Q: The target is a tetratricopeptide repeat protein from Gammaproteobacteria.

Target sequence: VEIAHFYCVLALQAMGSDDLDRVMSLLKRADAADKQCARVSIMFGRIYMAQNDYAKAAESLQRVLSQDKELVSETLPMLQECYTHLPE

Starting nanobody sequence: QVQLVETGGGLVQAGGSLRLSCAASGSISSIKAIGWFRQAPGKEREFVATIRWKFYEPYYADSVKGRFTISRDNGKNMVYLQMHSLKPEDTAIYYCAATEGSSYDTPEEFDYWGQGTQVTVSS

The two are predicted to dock like this:
């Protein structure tokens, strides 16, 4: 949990330098440290949405629904947006 | 060259809602953050909300957190500011702004500015 939070902080800092590869690497490390961290799943979802990869974005955002119910209200609009871009 | 055009300003009662839109055009692939600043009469421009473009990561001033939501439309190069629970102190000219730099909240570090749209919240 604390290790996952540390990697999330580093990822946010790397966003300032616009270093996508480093941000993704740090988020993968955060996910490996805590598979239940909803903030990591939201960050993956946002990045995939920014890349127009709505399938991966939806996969990431769906995890939030089971990880942390307090984040559902923030997550559902993004998930709905993803589904408007997916077949079926 | 990036051009920014704001729409959606107007007069609204306290407690009401407005949605501001910013259309971005030109060399937008170089933009790292885009969002909203505001300037009330006699005050300096202040940060409201911005989004890091490549990461869809939003940032909010404490005074608007929970009331305002920034978002974007990927296919249209539009940025939106949804404002709820408006207060008279939210009255200001709202500017869309964008930067090629690393800042997200410092007006002096933003490179491109719209002409502004007036938001007036009456009590």
């Amino acid at each position: 949990v604390e290790i996952a939070h540390f990697y999330c902080v580093l990822a946010l800092q790397a966003m300032g330098s616009d270093d996508l590869d480093r941000v993704m690497s740090l988020l993968k490390r955060a996910d490996a440290a805590d598979k239940q961290c909803a903030r990591v799943s939201i960050m993956f979802g946002r990045i995939y949405m920014a890349q127009n990869d709505y399938a991966k974005a939806a996969e990431s955002l769906q995890r939030v629904l089971s990880q942390d119910k307090e984040l559902v209200s923030e997550t559902l609009p993004m998930l709905q947006e993803c589904y408007t871009h997916l077949p079926e | 060259q990036v051009q920014l055009v704001e729409t959606g300003g107007g007069l609204v009662q306290a407690g009401g809602s407005l949605r501001l839109s910013c259309a971005a055009s030109g060399s937008i692939s170089s933009i790292k953050a885009i969002g909203w600043f505001r300037q009330a009469p006699g005050k300096e421009r202040e940060f409201v909300a911005t989004i890091r473009w490549k990461f869809y990561e939003p940032y909010y001033a404490d005074s608007v957190k929970g009331r305002f939501t920034i978002s974007r439309d990927n296919g249209k190069n539009m940025v939106y500011l949804q404002m709820h629970s408006l207060k008279p102190e939210d009255t200001a000219i709202y500017y869309c702004a964008a930067t090629e730099g690393s800042s997200y909240d410092t007006p002096e570090e933003f490179d491109y500015w719209g002409q502004g749209t007036q938001v007036t919240v009456s009590s």

A: Every structure and outcome here is computed, and none rests on a binding measurement.

Q: With the nanobody numbered sequentially along its chain, what do Y56L and P58K in its CDR2 loop do?

A: Together they are predicted to destabilize the complex severely. In the starting design, Y56 lies against the target's R46 and M49, and P58 also rests on R46. Lysine brings a positive charge near that arginine, which may be unfavorable, but the mutant has no reliable placement and the two effects cannot be separated.

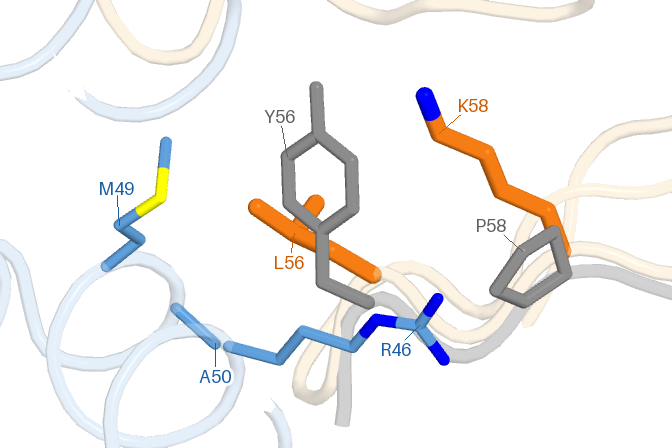
Y56L and P58K near the target's R46, M49 and A50, with old side chains gray, new ones orange and target residues blue. Here and below, any dashes link polar atoms that lie close in one sampled model; the text goes by what most predictions agree on, which may be fewer bonds.

Q: What about K32D in CDR1, together with P58A?

A: Predicted affinity is far lower, and the binding position becomes uncertain. The binder's K32 sits against the target's D18, so aspartate would put two acids side by side. Alanine also removes the proline ring that meets the target's R46. Either could contribute.

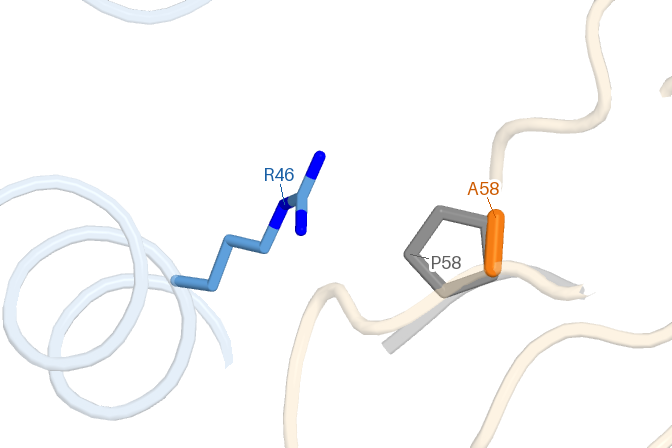
P58A beside the target's R46, with the mutant overlaid on the earlier pose.

Q: How do F55V and Y59F fare, both in CDR2?

A: The modelled interaction gets much weaker. The binder's F55 nestles among the target's M15, D18, L20, V23 and I47, a largely hydrophobic patch, while Y59 only grazes M15. Valine is probably too small to fill that patch, though this is a double substitution with no dependable pose.

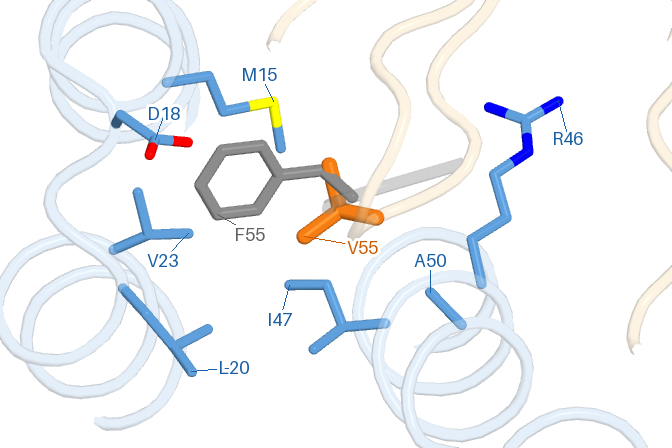
F55V overlaid on the earlier pose, among the target's M15, D18, L20, V23, R46, I47 and A50.

Q: And W53M with K54R, in the same loop?

A: This is expected to be a far weaker binder. Originally, W53 just brushes the target's A50, and K54 forms a salt bridge with the target's D18. Arginine keeps the positive charge, yet the mutant finds no convincing position. Its different shape, the loss of tryptophan, or both may be responsible.

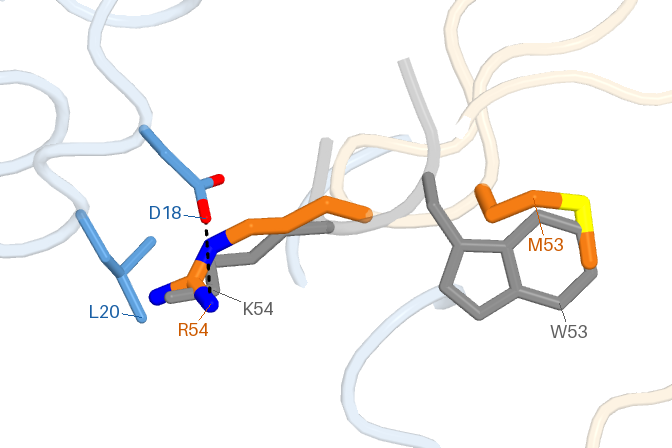
K54R and W53M with the target's D18 and L20.

Q: What happens with W53F alone?

A: Predicted affinity is lower, and the pose is unreliable. Tryptophan's faint contact with the target's A50 does little to explain this. The larger ring may help support the shape of CDR2.

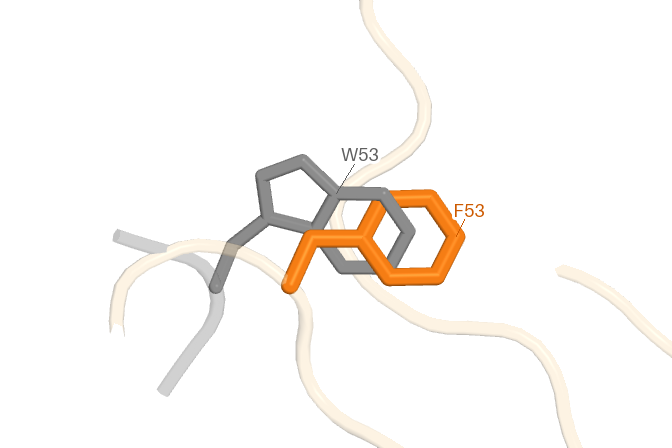
W53F, with no target residue near enough to be drawn.

Q: What follows from R52K and P58V in CDR2?

A: The pair is predicted to destabilize the complex greatly. The binder's R52 lightly touches the target's M15, and P58 lies on the target's R46. Lysine retains the charge and valine stays nonpolar, but the guanidinium group and proline's backbone constraint both go. With no clear pose, the cause remains open.

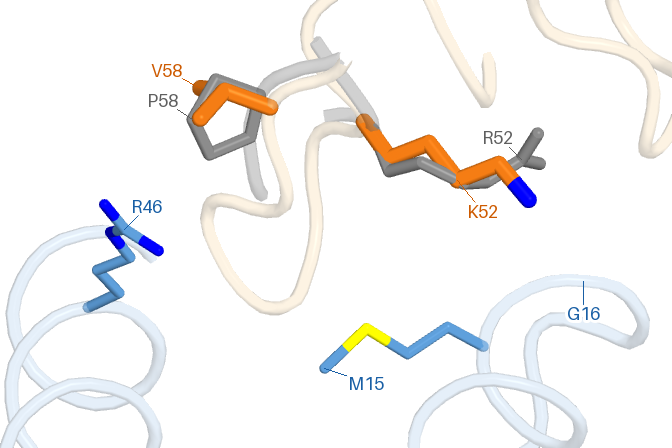
P58V and R52K overlaid on the earlier pose, near the target's M15, G16 and R46.

Q: How does K54D compare with the starting design?

A: The modelled interaction is far weaker, with no settled placement. The binder's K54 both leans on the target's D18 and pairs with its charge. Aspartate would turn that attraction into repulsion, a likely reason for the decline.

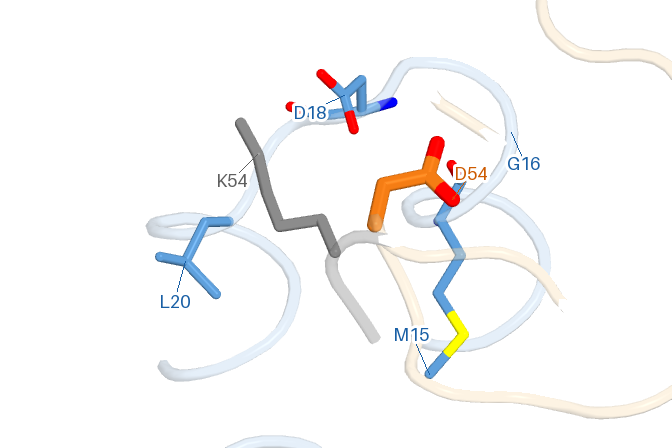
K54D overlaid on the earlier pose, with the target's M15, G16, D18 and L20.

Q: And K32E by itself, in CDR1?

A: Predicted affinity falls sharply, and the pose again becomes uncertain. Glutamate replaces a lysine lying against the target's D18. Along with K32D and K54D, this suggests that the surroundings of D18 tolerate added negative charge poorly.

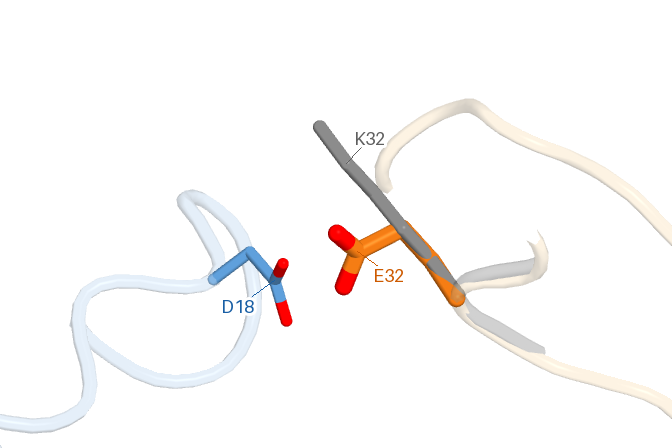
K32E overlaid on the earlier pose, beside the target's D18.

Q: What does Y59F do without another substitution?

A: It is expected to give a weaker binder. Only a hydroxyl is removed, from a ring that hardly reaches the target's M15, yet the mutant cannot be placed with confidence. The contacts offer no explanation. The decline is smaller than when F55V accompanies it, which suggests that F55V carries a cost of its own.

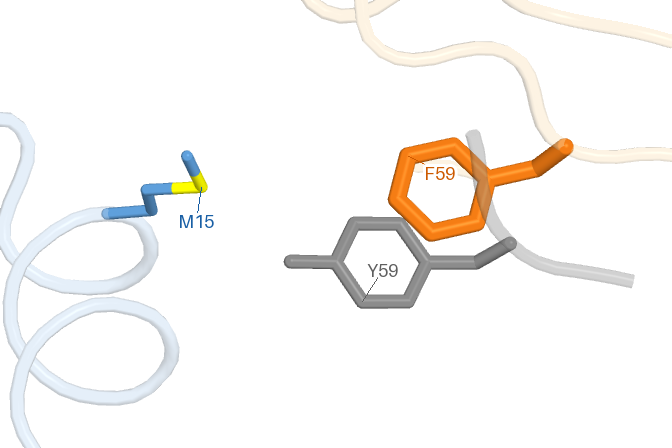
Y59F near the target's M15.

Q: How about the CDR2 neighbors R52A and W53I?

A: The modelled interaction weakens greatly, leaving no trustworthy pose. R52 and W53 only skim the target's M15 and A50, respectively, so lost contact seems insufficient as a reason. Shrinking two adjacent large side chains might disturb the loop itself.

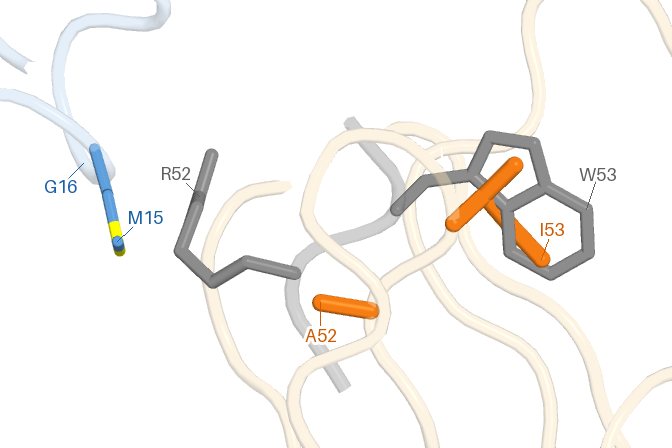
R52A and W53I near the target's M15 and G16.

Q: What if R52L is combined with E57D, also in CDR2?

A: Predicted affinity is much lower. The binder's E57 lies on the target's L12 and M15 and forms a salt bridge with its R46. Aspartate keeps the charge with less reach, while leucine removes the arginine near M15. The pose is too uncertain to show which matters.

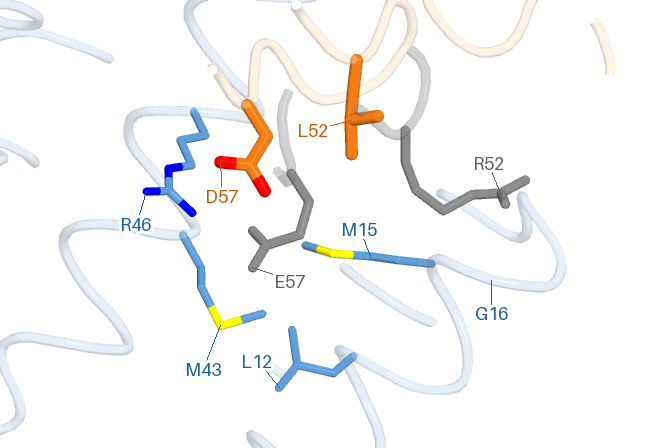
E57D and R52L with the target's L12, M15, G16, M43 and R46.

Q: What is the effect of P58I alone?

A: It is predicted to destabilize the complex heavily, and no reliable pose emerges. Isoleucine could in principle offer the target's R46 a nonpolar surface, as proline does. Every replacement tried at 58 accompanies a large decline, so proline's compact ring or its hold on the backbone probably matters, although only this mutant isolates the position.

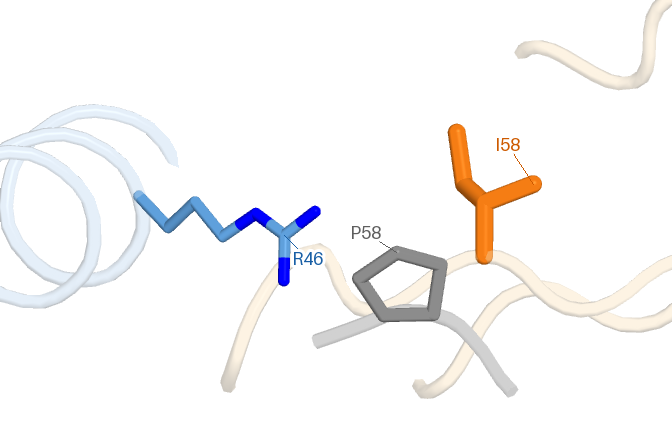
P58I beside the target's R46.

Q: And E57Q?

A: Predicted affinity is higher, and this mutant becomes the current lead. Glutamine keeps the contacts with the target's L12 and M15 but gives up the salt bridge to its R46. No new contact at 57 accounts for the gain. One possibility is that a neutral amide of the same length is easier to bury against those hydrophobic residues than a charged carboxylate.

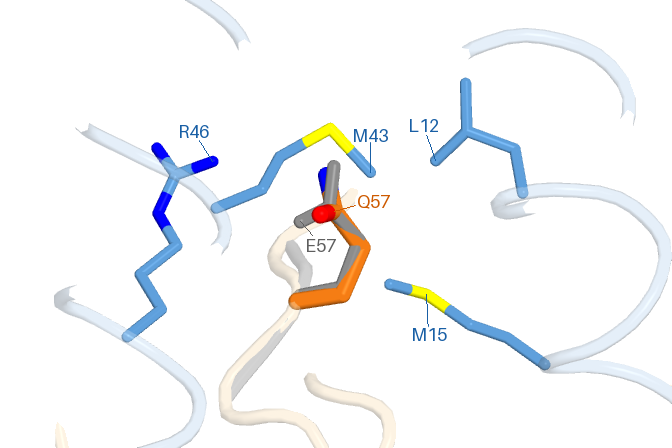
E57Q with the target's L12, M15, M43 and R46.

Q: With E57Q carried forward, what does R52F do?

A: Against the current lead, it is expected to be a much weaker binder. In that lead, R52 rests properly against the target's M15, whereas the phenylalanine mutant has no dependable placement. Lysine, alanine and leucine also appear only in mutants that fare badly, so arginine's combination of reach and polar tip may be hard to replace.

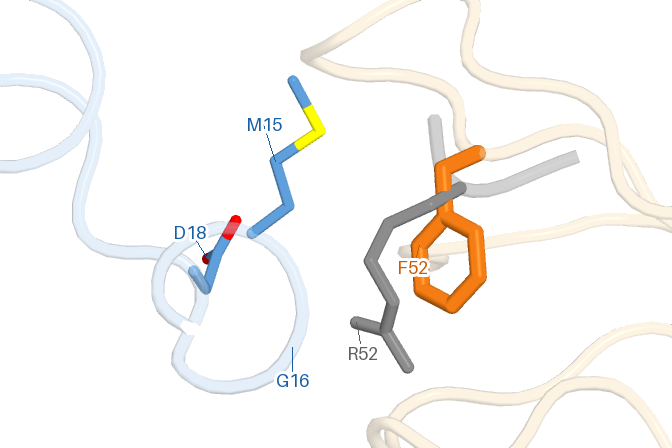
R52F near the target's M15, G16 and D18.

Q: What about adding W53F and Y59F to the current lead?

A: The modelled interaction becomes far weaker. F53 brushes the target's A50 as tryptophan does, while F59 loses tyrosine's slight touch on M15 and has no consistent partner. Elsewhere, the binder's K32 leaves D18, its R52 leaves M15, and its K54 loses a hydrogen bond to the D18 backbone.

The binder's Y56 now meets the target's M78, and its D73 comes against the target's E81, bringing like charges together. This suggests that the nanobody shifts into a less favorable position.

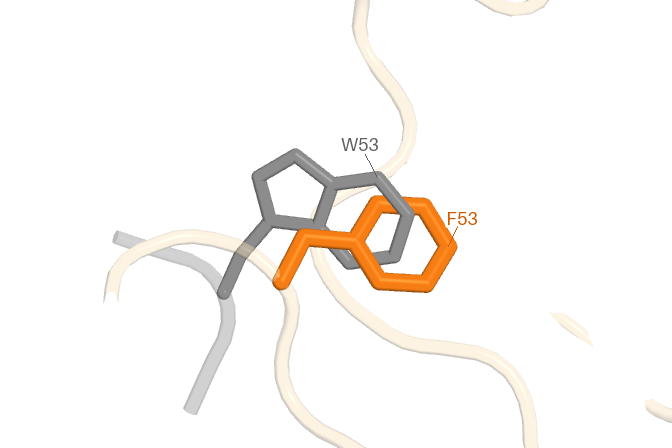
W53F in the double mutant, with no target residue close enough to appear.

Q: How does Y56S do on the current lead?

A: It is predicted to destabilize the complex. Serine stays against the target's R46 and adds a hydrogen bond to its backbone, but loses tyrosine's contact with M49. The binder's K32 and R52 gain salt bridges to the target's D18, while its R72 and N74 lose packing against the target's A50 and N52. The new polar interactions apparently do not make up for the lost packing.

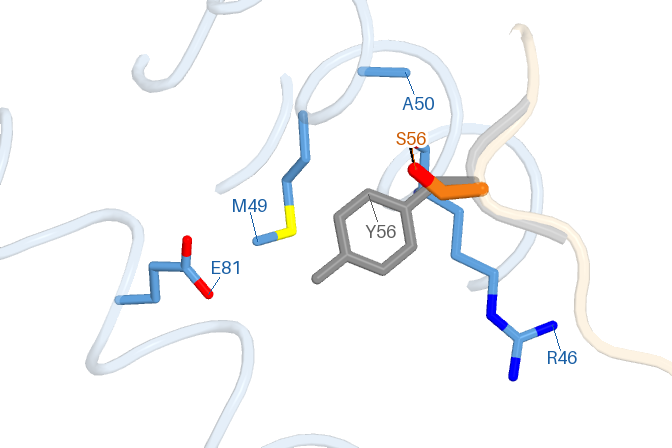
Y56S with the target's R46, M49, A50 and E81.

Q: And Y56L with Y59F, on the current lead?

A: The modelled interaction gets stronger, so both substitutions join E57Q. L56 trades the target's R46 for A50 while keeping M49, and F59 goes from tyrosine's glancing touch on M15 to resting on the target's L12. This comes despite the loss of the binder's K54 hydrogen bond to the D18 backbone, and of its R72 and N74 packing on A50 and N52.

Both new side chains meet nonpolar partners, which plausibly explains the gain, but neither can take the credit alone. Each also occurs in mutants with lower predicted affinity, so context seems to matter.

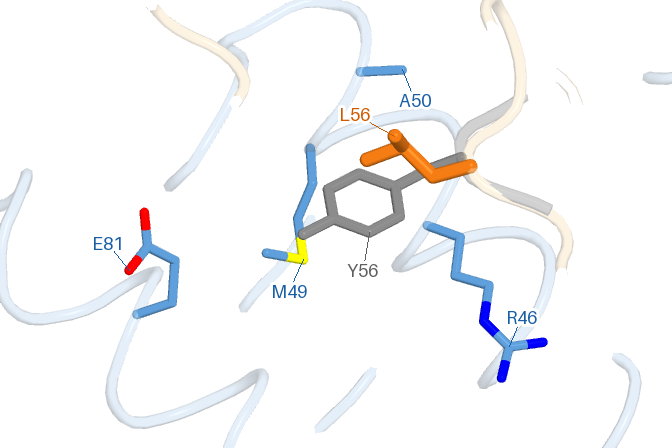
Y56L with the target's R46, M49, A50 and E81.

Q: Which design comes out best overall?

A: The one carrying Y56L, E57Q and Y59F. Its predicted affinity is far higher than the starting design's, though the modelled interface is only moderately certain.

Final sequence: QVQLVETGGGLVQAGGSLRLSCAASGSISSIKAIGWFRQAPGKEREFVATIRWKFLQPFYADSVKGRFTISRDNGKNMVYLQMHSLKPEDTAIYYCAATEGSSYDTPEEFDYWGQGTQVTVSS

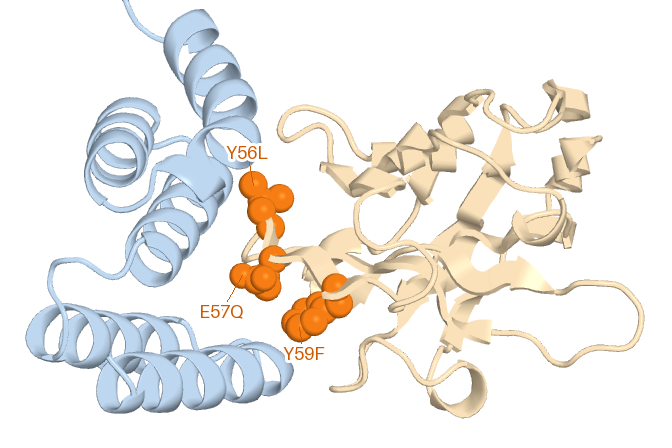
The whole final complex, with the target pale blue, the binder pale orange and side chains that differ from the start as orange spheres.

Q: What does this target want from a binder?

A: The predictions favor a CDR2 that covers the nonpolar surface of the target's helices. The binder's F55 is central, with a large hydrophobic ring among M15, L20, V23 and I47. Beside it, they favor neutral glutamine at 57 against L12 and M15 and, as a pair in that setting, leucine at 56 on M49 and A50 with phenylalanine at 59 on L12.

The target's loop residue D18 is best met by the binder's lysines at 32 and 54. The predictions also favor keeping the binder's R52 on M15, P58 on R46, and W53 despite its minimal contact. At the edges, its S102 in CDR3 rests on the target's G16 and its framework N74 hydrogen-bonds to the target's Y54, though neither is varied here.

They disfavor acids near D18, small side chains at 55 or 56, and replacements for the proline at 58. Extra salt bridges do not guarantee higher predicted affinity, and the one to the target's R46 appears dispensable.